# Side-chain preferences of a nanobody interface with Cmr5

The target is Cmr5, a protein of type III-B CRISPR systems, here from Alphaproteobacteria.

Target sequence: MMTMQTLDQRRAKHAWAAVQKAKSESVQDYKREAKRLPLRIQTAGLGHAVAFANAKKKANERVAGDVATWVLEALNRDDRTSREKSRQLMEQITKNDADWLRRATQEALAYLMWLSRFAEAEIADGDNGE

Starting nanobody, numbered sequentially rather than by an antibody scheme: QVQLVESGGGLVQAGGSLRLSCAASGITDSILLVGWYRQAPGKERELVAGIFLGDGSTYYADSVKGRFTISRDNAKNTVYLQMNSLKPEDTAVYYCAAIGYDSPGRKYWGQGTQVTVSS

Predicted starting complex, target first:
């Protein structure tokens, strides 16, 4: 239990930073897409959700990239290239077995719980969360 | 329930320094992070700096990096914002806010403290 809380703190820190960066760059629709992505993962799976986000670009791709950065770090630490993280995640999904995909999906959803809630708290349309 | 009280604001000349304090009371062991936010007239409230109470790691907005330092004193249940090299653009009401583990989308706010930087 204590180890899971520590990992959850790491998810929260990464998600907080990602939200602040997206806010400072005025990424249009970031909050909306951060709230929608968990549902897409739950209904269609991580691979489909990330592929969809990559094809849609803009906020969808940005949110998927933030998720991928965390998941790759949490499960695989580093990629030896500087390629976009959501595309690297798609490669890992196709290369690895079902157990890896299950763990990646669990990490993505756990991270998105923080990401969506911090986006709600920090990206305001007139202080709705205050 | 957490109560936050800011202090340390005031009038200061450009280039000067101020230290803001955020004293926390009540049930403080549920706090995940404390942030300093500021709101200038006619602008939205913006995050300035944050500190995660578990491991002490910090976050800074780009506009204040290198000039502001967030820190804590656990013995006093107080978070500080040291503001150096102040600019007129830093003029705002500064608020501290706490985010708890149980409601990460909700913040507990202090009353705010005015910081005015004259040129």
């Amino acid at each position: 239990m204590m180890t899971m809380q520590t990992l959850d703190q790491r998810r929260a820190k990464h998600a907080w930073a990602a939200v602040q960066k997206a806010k400072s760059e005025s990424v249009q629709d970031y909050k909306r897409e951060a709230k929608r992505l968990p549902l897409r993962i739950q209904t269609a799976g991580l691979g489909h959700a990330v592929a969809f986000a990559n094809a849609k670009k803009k906020a969808n791709e940005r949110v998927a990239g933030d998720v991928a950065t965390w998941v790759l770090e949490a499960l695989n630490r580093d990629d030896r290239t500087s390629r976009e993280k959501s595309r690297q995640l798609m490669e890992q999904i196709t290369k690895n077995d079902a157990d890896w995909l299950r763990r990646a999906t669990q990490e993505a959803l756990a991270y998105l719980m923080w990401l969506s809630r911090f986006a709600e708290a920090e990206i305001a349309d007139g202080d709705n969360g205050e | 329930q957490v109560q936050l009280v800011e202090s340390g604001g005031g009038l200061v000349q450009a280039g000067g320094s101020l230290r803001l304090s955020c004293a926390a009371s009540g049930i403080t062991d549920s706090i995940l992070l404390v942030g300093w936010y500021r709101q200038a007239p006619g602008k939205e409230r913006e995050l300035v700096a944050g500190i995660f109470l578990g491991d002490g790691s910090t976050y800074y907005a780009d506009s204040v990096k290198g000039r502001f330092t967030i820190s804590r004193d656990n013995a006093k249940n107080t978070v500080y914002l040291q503001m150096n090299s102040l600019k007129p653009e830093d003029t705002a009401v500064y608020y501290c806010a706490a985010i708890g583990y149980d409601s990460p989308g909700r913040k507990y706010w202090g009353q705010g403290t005015q910081v005015t930087v004259s040129s």

The site spans two helical stretches of the target, Asp8 to Gln20 and Trp114 to Glu122, where the aromatic Trp16, Trp114 and Phe118 lie among charged side chains. All structures and binding effects here are computed, and no binder has been made or tested. Each mutant is built on and compared with the best design so far, the current lead.

## CDR2 and the neighbouring loops

The first mutant combines Phe52→Asn and Tyr59→Phe in CDR2 with Lys107→Arg in CDR3. Phe52 packs against target Ala12, Lys13 and Trp16, and Tyr59 against Trp16 and Gln20. Lys107 forms a salt bridge with target Glu122 and a hydrogen bond to the Ala121 backbone. The predicted binding call is a large loss. No reliable pose emerges; polar Asn52 plausibly suits its greasy surroundings poorly, but its effect is not isolated.

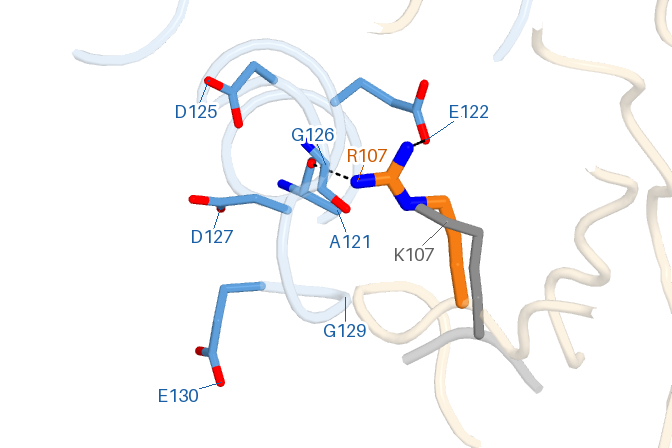
Lys107→Arg near target Ala121 and Glu122, with the old side chain gray, the new one orange and target residues blue. Here and below, any dashes link polar atoms that lie close in one sampled model; a bond that most other predictions lack is treated as absent in the text.

Phe52→Tyr alone adds a hydroxyl to the ring lying on target Ala12, Lys13 and Trp16. Following this substitution, the binder is expected to bind about as strongly as before, and Phe52 stays. Tyr52 keeps Lys13 and Trp16, while binder Leu32 leaves Trp114 and takes over Ala12. A similar-sized ring seems to serve equally well.

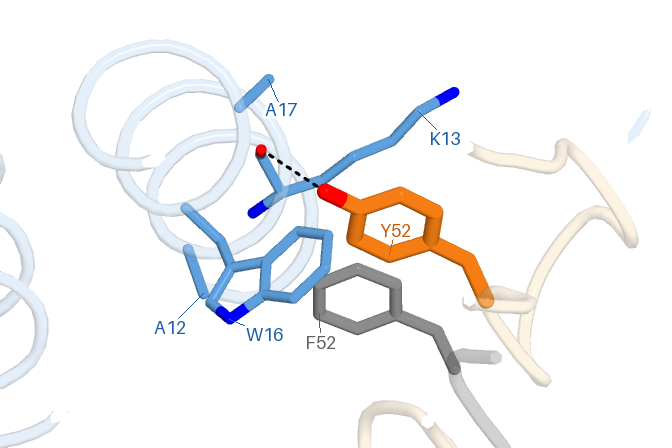
Phe52→Tyr beside target Ala12, Lys13 and Trp16.

The next mutant carries Phe52→Asp, Gly54→Leu and Asp55→Pro in CDR2. Beside the Phe52 patch, Gly54 grazes target Gln9 and Asp55 pairs with Lys13. If these are engineered in, the target is predicted to find a much looser partner. The complex cannot be modelled confidently, perhaps because ring packing and a salt bridge disappear together.

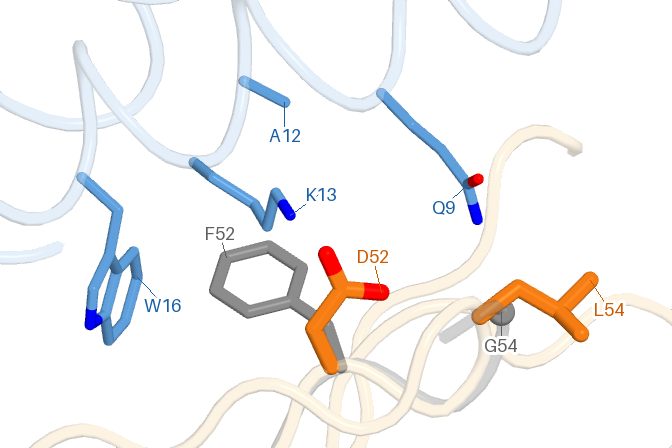
Phe52→Asp and Gly54→Leu, overlaid on the earlier pose near target Gln9, Ala12, Lys13 and Trp16.

Leu32→Val and Leu33→Gly in CDR1 accompany Phe52→Tyr. Both leucines touch target Phe118, with Leu32 also on Trp114 and Leu33 on Trp16. The computed call is a large loss, with no dependable pose. Since Tyr52 alone is tolerated, the shortened CDR1 side chains probably leave the target's aromatics poorly covered.

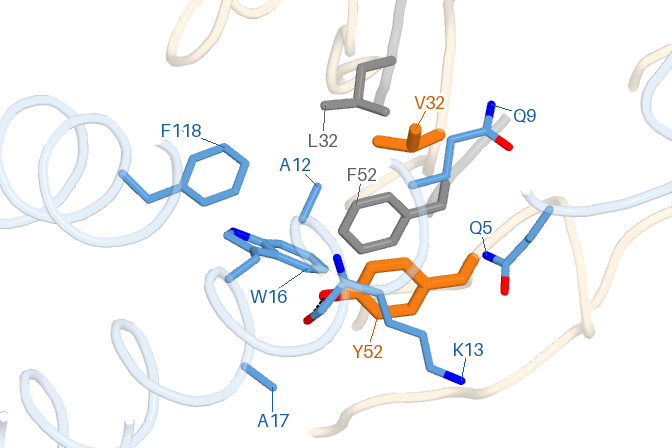
Phe52→Tyr and Leu32→Val, with target residues including Ala12, Trp16 and Phe118.

## CDR3 and the helix bearing Trp114

Phe52→Trp, Gly105→Tyr and Lys107→Arg enlarge the ring on target Trp16, a CDR3 glycine skimming Arg117 and Ala121, and the partner of Glu122. Following these substitutions, modelled binding is weaker. Trp52 additionally reaches target Phe118, Tyr105 lies on Arg117 and Glu120, and Arg107 preserves the lysine's bonds, while binder Tyr59 loses Gln20. The contacts do not readily explain the decline.

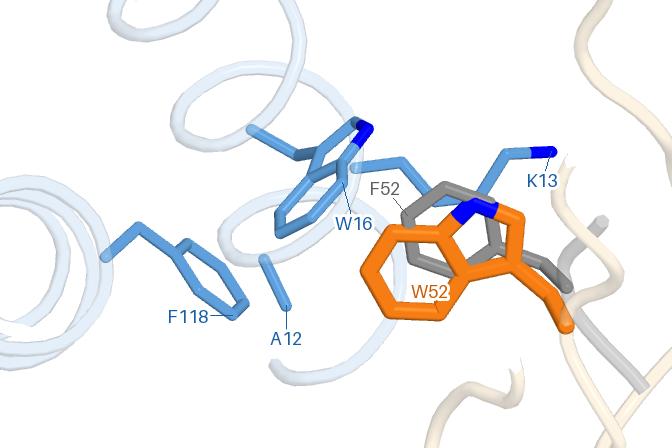
Phe52→Trp among target Ala12, Lys13, Trp16 and Phe118.

Ser57→Glu replaces a CDR2 hydrogen bond to target Lys13, while Gly105→Trp and Lys107→Asn alter the residues facing Arg117 and Glu122. With these built in, the target is expected to find a looser partner. Glu57 forms a salt bridge to Lys13 and Trp105 rests on Arg117, but Asn107 hardly reaches Ala121 or Glu122. Losing the lysine's bonds may outweigh the additions.

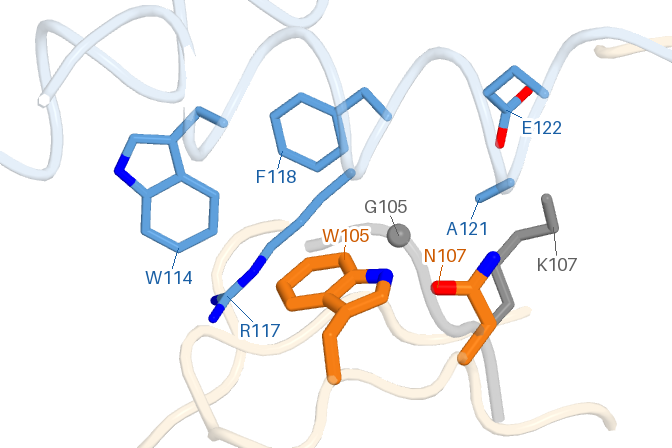
Gly105→Trp and Lys107→Asn near target Arg117, Ala121 and Glu122, with the old binder overlaid on the new pose.

Tyr101→Trp changes a CDR3 residue that hydrogen-bonds to target Gln9. The predicted call is a gain, and this mutant becomes the current lead. Trp101 gives up the hydrogen bond but packs on both Gln9 and Trp114; binder Pro104 gains Phe118, while Tyr59 loses Trp16. The broader indole probably helps by spanning the two helices.

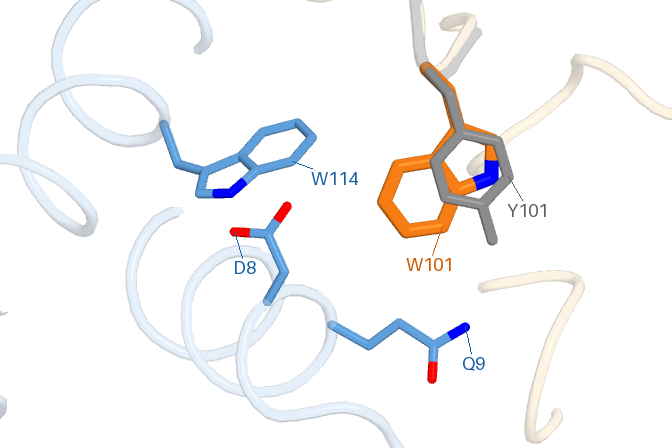
Tyr101→Trp beside target Asp8, Gln9 and Trp114.

## The aromatic centre and its charged rim

With Trp101 retained, Phe52→Trp, Gly54→Arg and Ser57→Ala alter the ring on target Trp16, a glycine with no steady contact, and the serine bonded to Lys13. Following them, the binder is predicted to bind far more weakly. Trp52 keeps the old contacts, Arg54 and Ala57 only brush Gln9 and Lys13 respectively, and binder Ile99 loses Phe118. Central packing may be disturbed, though this mutant cannot say by which substitution.

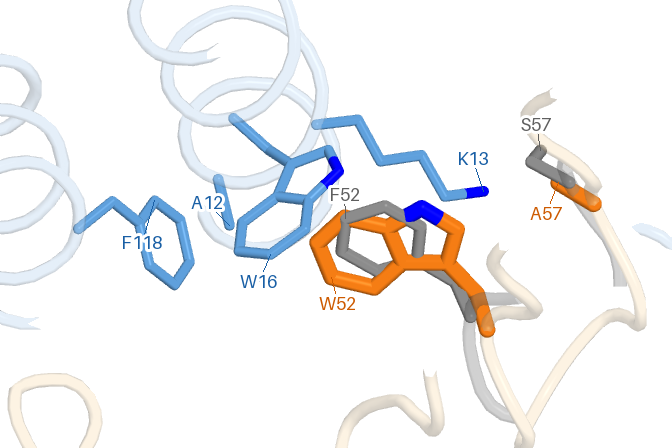
Phe52→Trp and Ser57→Ala near target Ala12, Lys13, Trp16 and Phe118.

Tyr59→Leu, Ile99→Leu and Lys107→Gln replace residues touching, respectively, target Gln20, the Trp16–Phe118 pair, and Ala121 with Glu122. If these are introduced, the target should find a much looser partner, by prediction. Leu59 shifts to Trp16, Leu99 holds only Phe118, and Gln107 offers Glu122 a neutral hydrogen bond. Altered packing and the missing charge could both contribute.

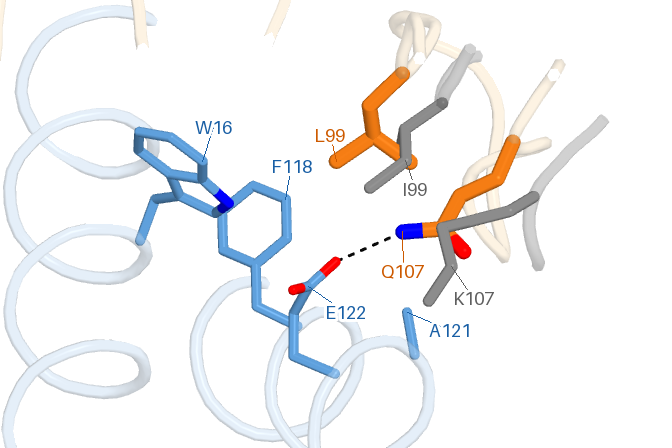
Ile99→Leu and Lys107→Gln near target Trp16, Phe118, Ala121 and Glu122.

Gly54→Ala, at a position without steady contact, joins Pro104→Ile and Lys107→Glu. Pro104 nestles against target Trp114, Arg117 and Phe118, and Lys107 pairs with Glu122. The computed call is a large loss. No trustworthy pose results; Glu107 would face a like charge, and removing proline may loosen CDR3.

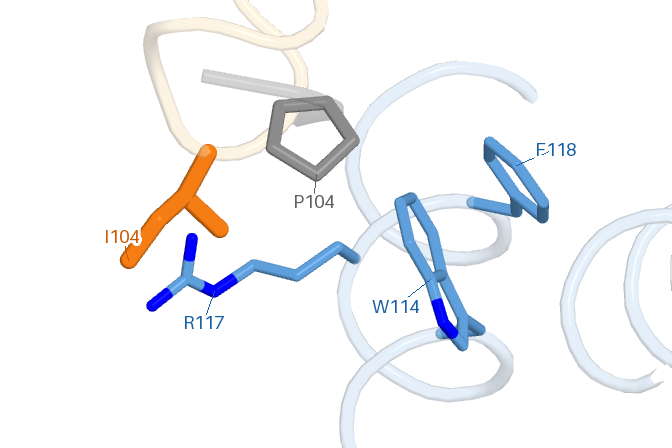
Pro104→Ile overlaid on the earlier pose beside target Trp114, Arg117 and Phe118.

Phe52→Asn, Gly105→Ile and Lys107→Asn change the ring on target Trp16, the glycine near Arg117 and the salt bridge to Glu122. Following these substitutions, expected binding is much weaker. The pose is uncertain, plausibly because short amides replace both a hydrophobic and an ionic anchor.

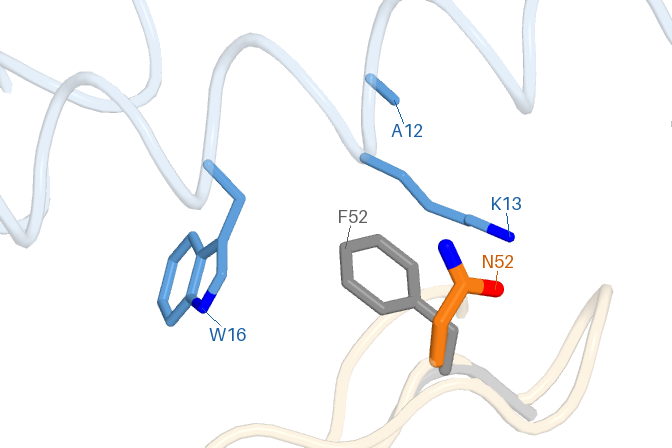
Phe52→Asn overlaid on the earlier pose beside target Ala12, Lys13 and Trp16.

Asp55→Glu and Lys107→His alter the partners of target Lys13 and Glu122, while Gly105→Gln extends toward Arg117. If these are engineered in, the target is predicted to find a looser partner. Glu55 touches Gln5 instead of Lys13, Gln105 lies on Arg117 and Glu120, and His107 hydrogen-bonds to Glu122. Both salt bridges are gone, a likely cost; keeping the charge at 55 does not preserve its pairing here.

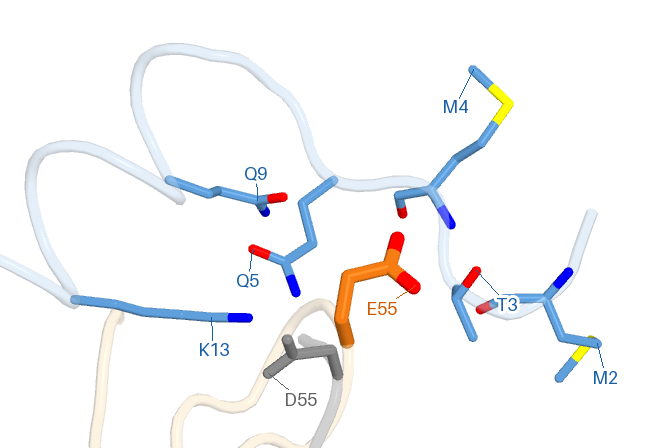
Asp55→Glu near target Gln5, Gln9 and Lys13.

Leu33→Asp, Asp55→Leu and Tyr59→Met replace contacts with target Trp16 and Phe118, with Lys13, and with Gln20, respectively. The modelled call is a large loss. No credible pose is found, perhaps because an acid now faces aromatic rings while a hydrocarbon faces the lysine's charge.

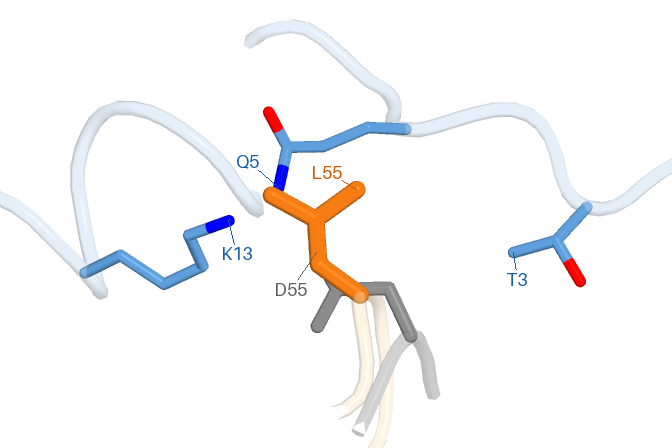
Asp55→Leu overlaid on the earlier pose near target Thr3, Gln5 and Lys13.

## The surface around Lys13 and Arg117

Phe52→Trp now appears alone, at the patch formed by target Ala12, Lys13 and Trp16. Following it, the binder is predicted to bind far more weakly. Trp52 keeps these contacts and reaches Phe118, which binder Pro104 loses. The larger ring may crowd the centre, and could have burdened the earlier Trp52 mutants too.

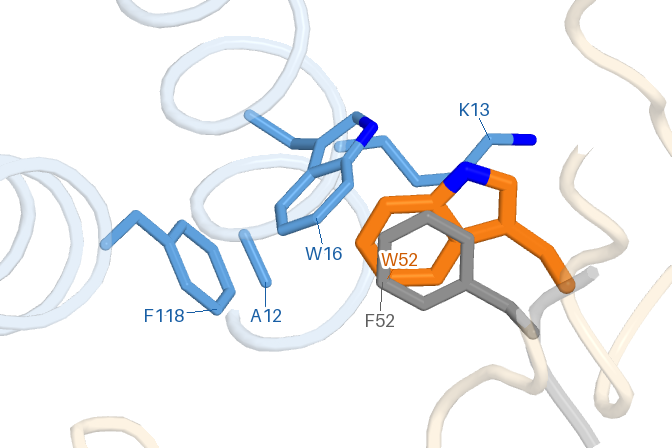
Phe52→Trp as a single substitution among target Ala12, Lys13, Trp16 and Phe118.

Phe52→Ala strips the ring from that same patch. With it engineered in, the target is expected to find a much looser partner. No convincing pose remains, suggesting that a methyl group cannot fill the space against target Trp16.

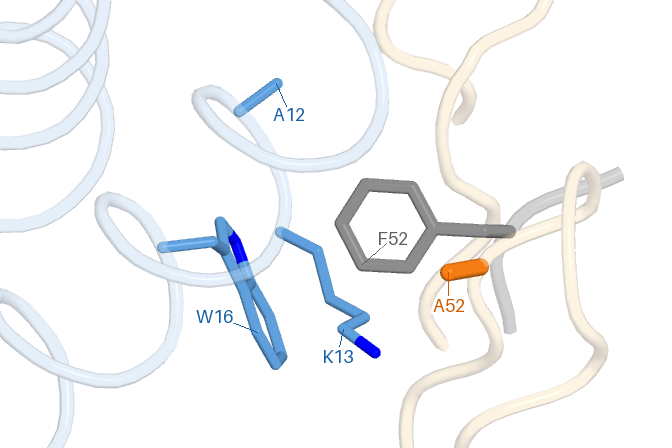
Phe52→Ala beside target Ala12, Lys13 and Trp16.

Gly54→Arg and Ser57→Ala in CDR2 are combined with Ser103→Asp in CDR3. Only Ser57 has a steady contact beforehand, with target Lys13. The predicted call is a gain, and all three are carried forward. Arg54 packs on target Gln9, Ala57 gives up the hydrogen bond, and Asp103 forms a salt bridge with Arg117. That charge pair is a plausible contributor, although no mutant isolates it.

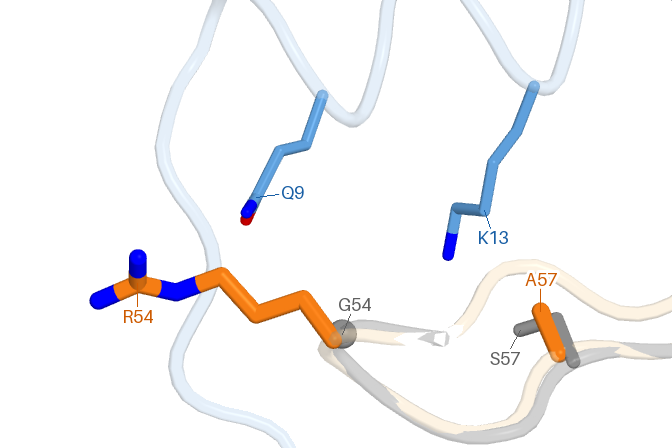
Ser57→Ala and Gly54→Arg near target Gln9 and Lys13.

## What the target wants from a binder

The best design carries Gly54→Arg, Ser57→Ala, Tyr101→Trp and Ser103→Asp. Its interface is confidently modelled, and its predicted binding is far better than the starting nanobody's.

Final sequence: QVQLVESGGGLVQAGGSLRLSCAASGITDSILLVGWYRQAPGKERELVAGIFLRDGATYYADSVKGRFTISRDNAKNTVYLQMNSLKPEDTAVYYCAAIGWDDPGRKYWGQGTQVTVSS

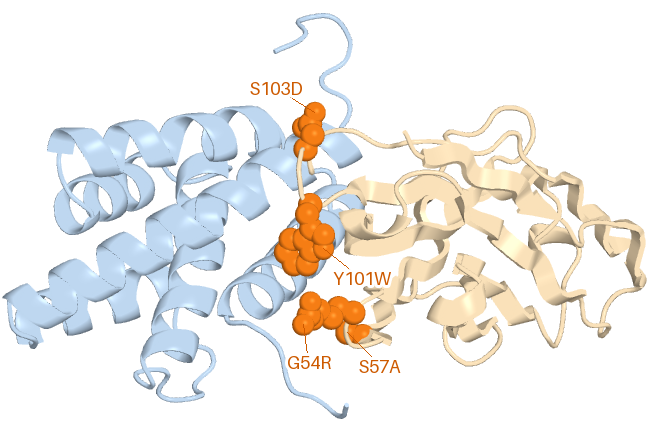
The final complex, with the target pale blue, the binder pale orange and substituted side chains as orange spheres.

The predictions favor a closely fitted hydrophobic centre. Binder Leu32, Leu33, Ile99 and Pro104 cover the cluster of target Trp16, Trp114 and Phe118, while framework Leu47 and CDR2 Tyr59 lie on Trp16 and Gln20. Position 52 suits Phe or Tyr, with Trp apparently too large and Ala too small. Position 101 prefers Trp to Tyr, reaching both target Gln9 and Trp114.

At the rim, the favored design matches charges: binder Asp55 with target Lys13, Asp103 with Arg117, and Lys107 with Glu122, which framework Tyr37 also hydrogen-bonds. Binder Arg54 rests on Gln9, and the hydroxyl at 57 appears dispensable in this combination.

The predictions argue against shrinking the central side chains or making them polar, removing the salt bridges, and adding bulk at Gly105. Apart from size at position 52, these cautions rest on combined substitutions and are correspondingly less certain.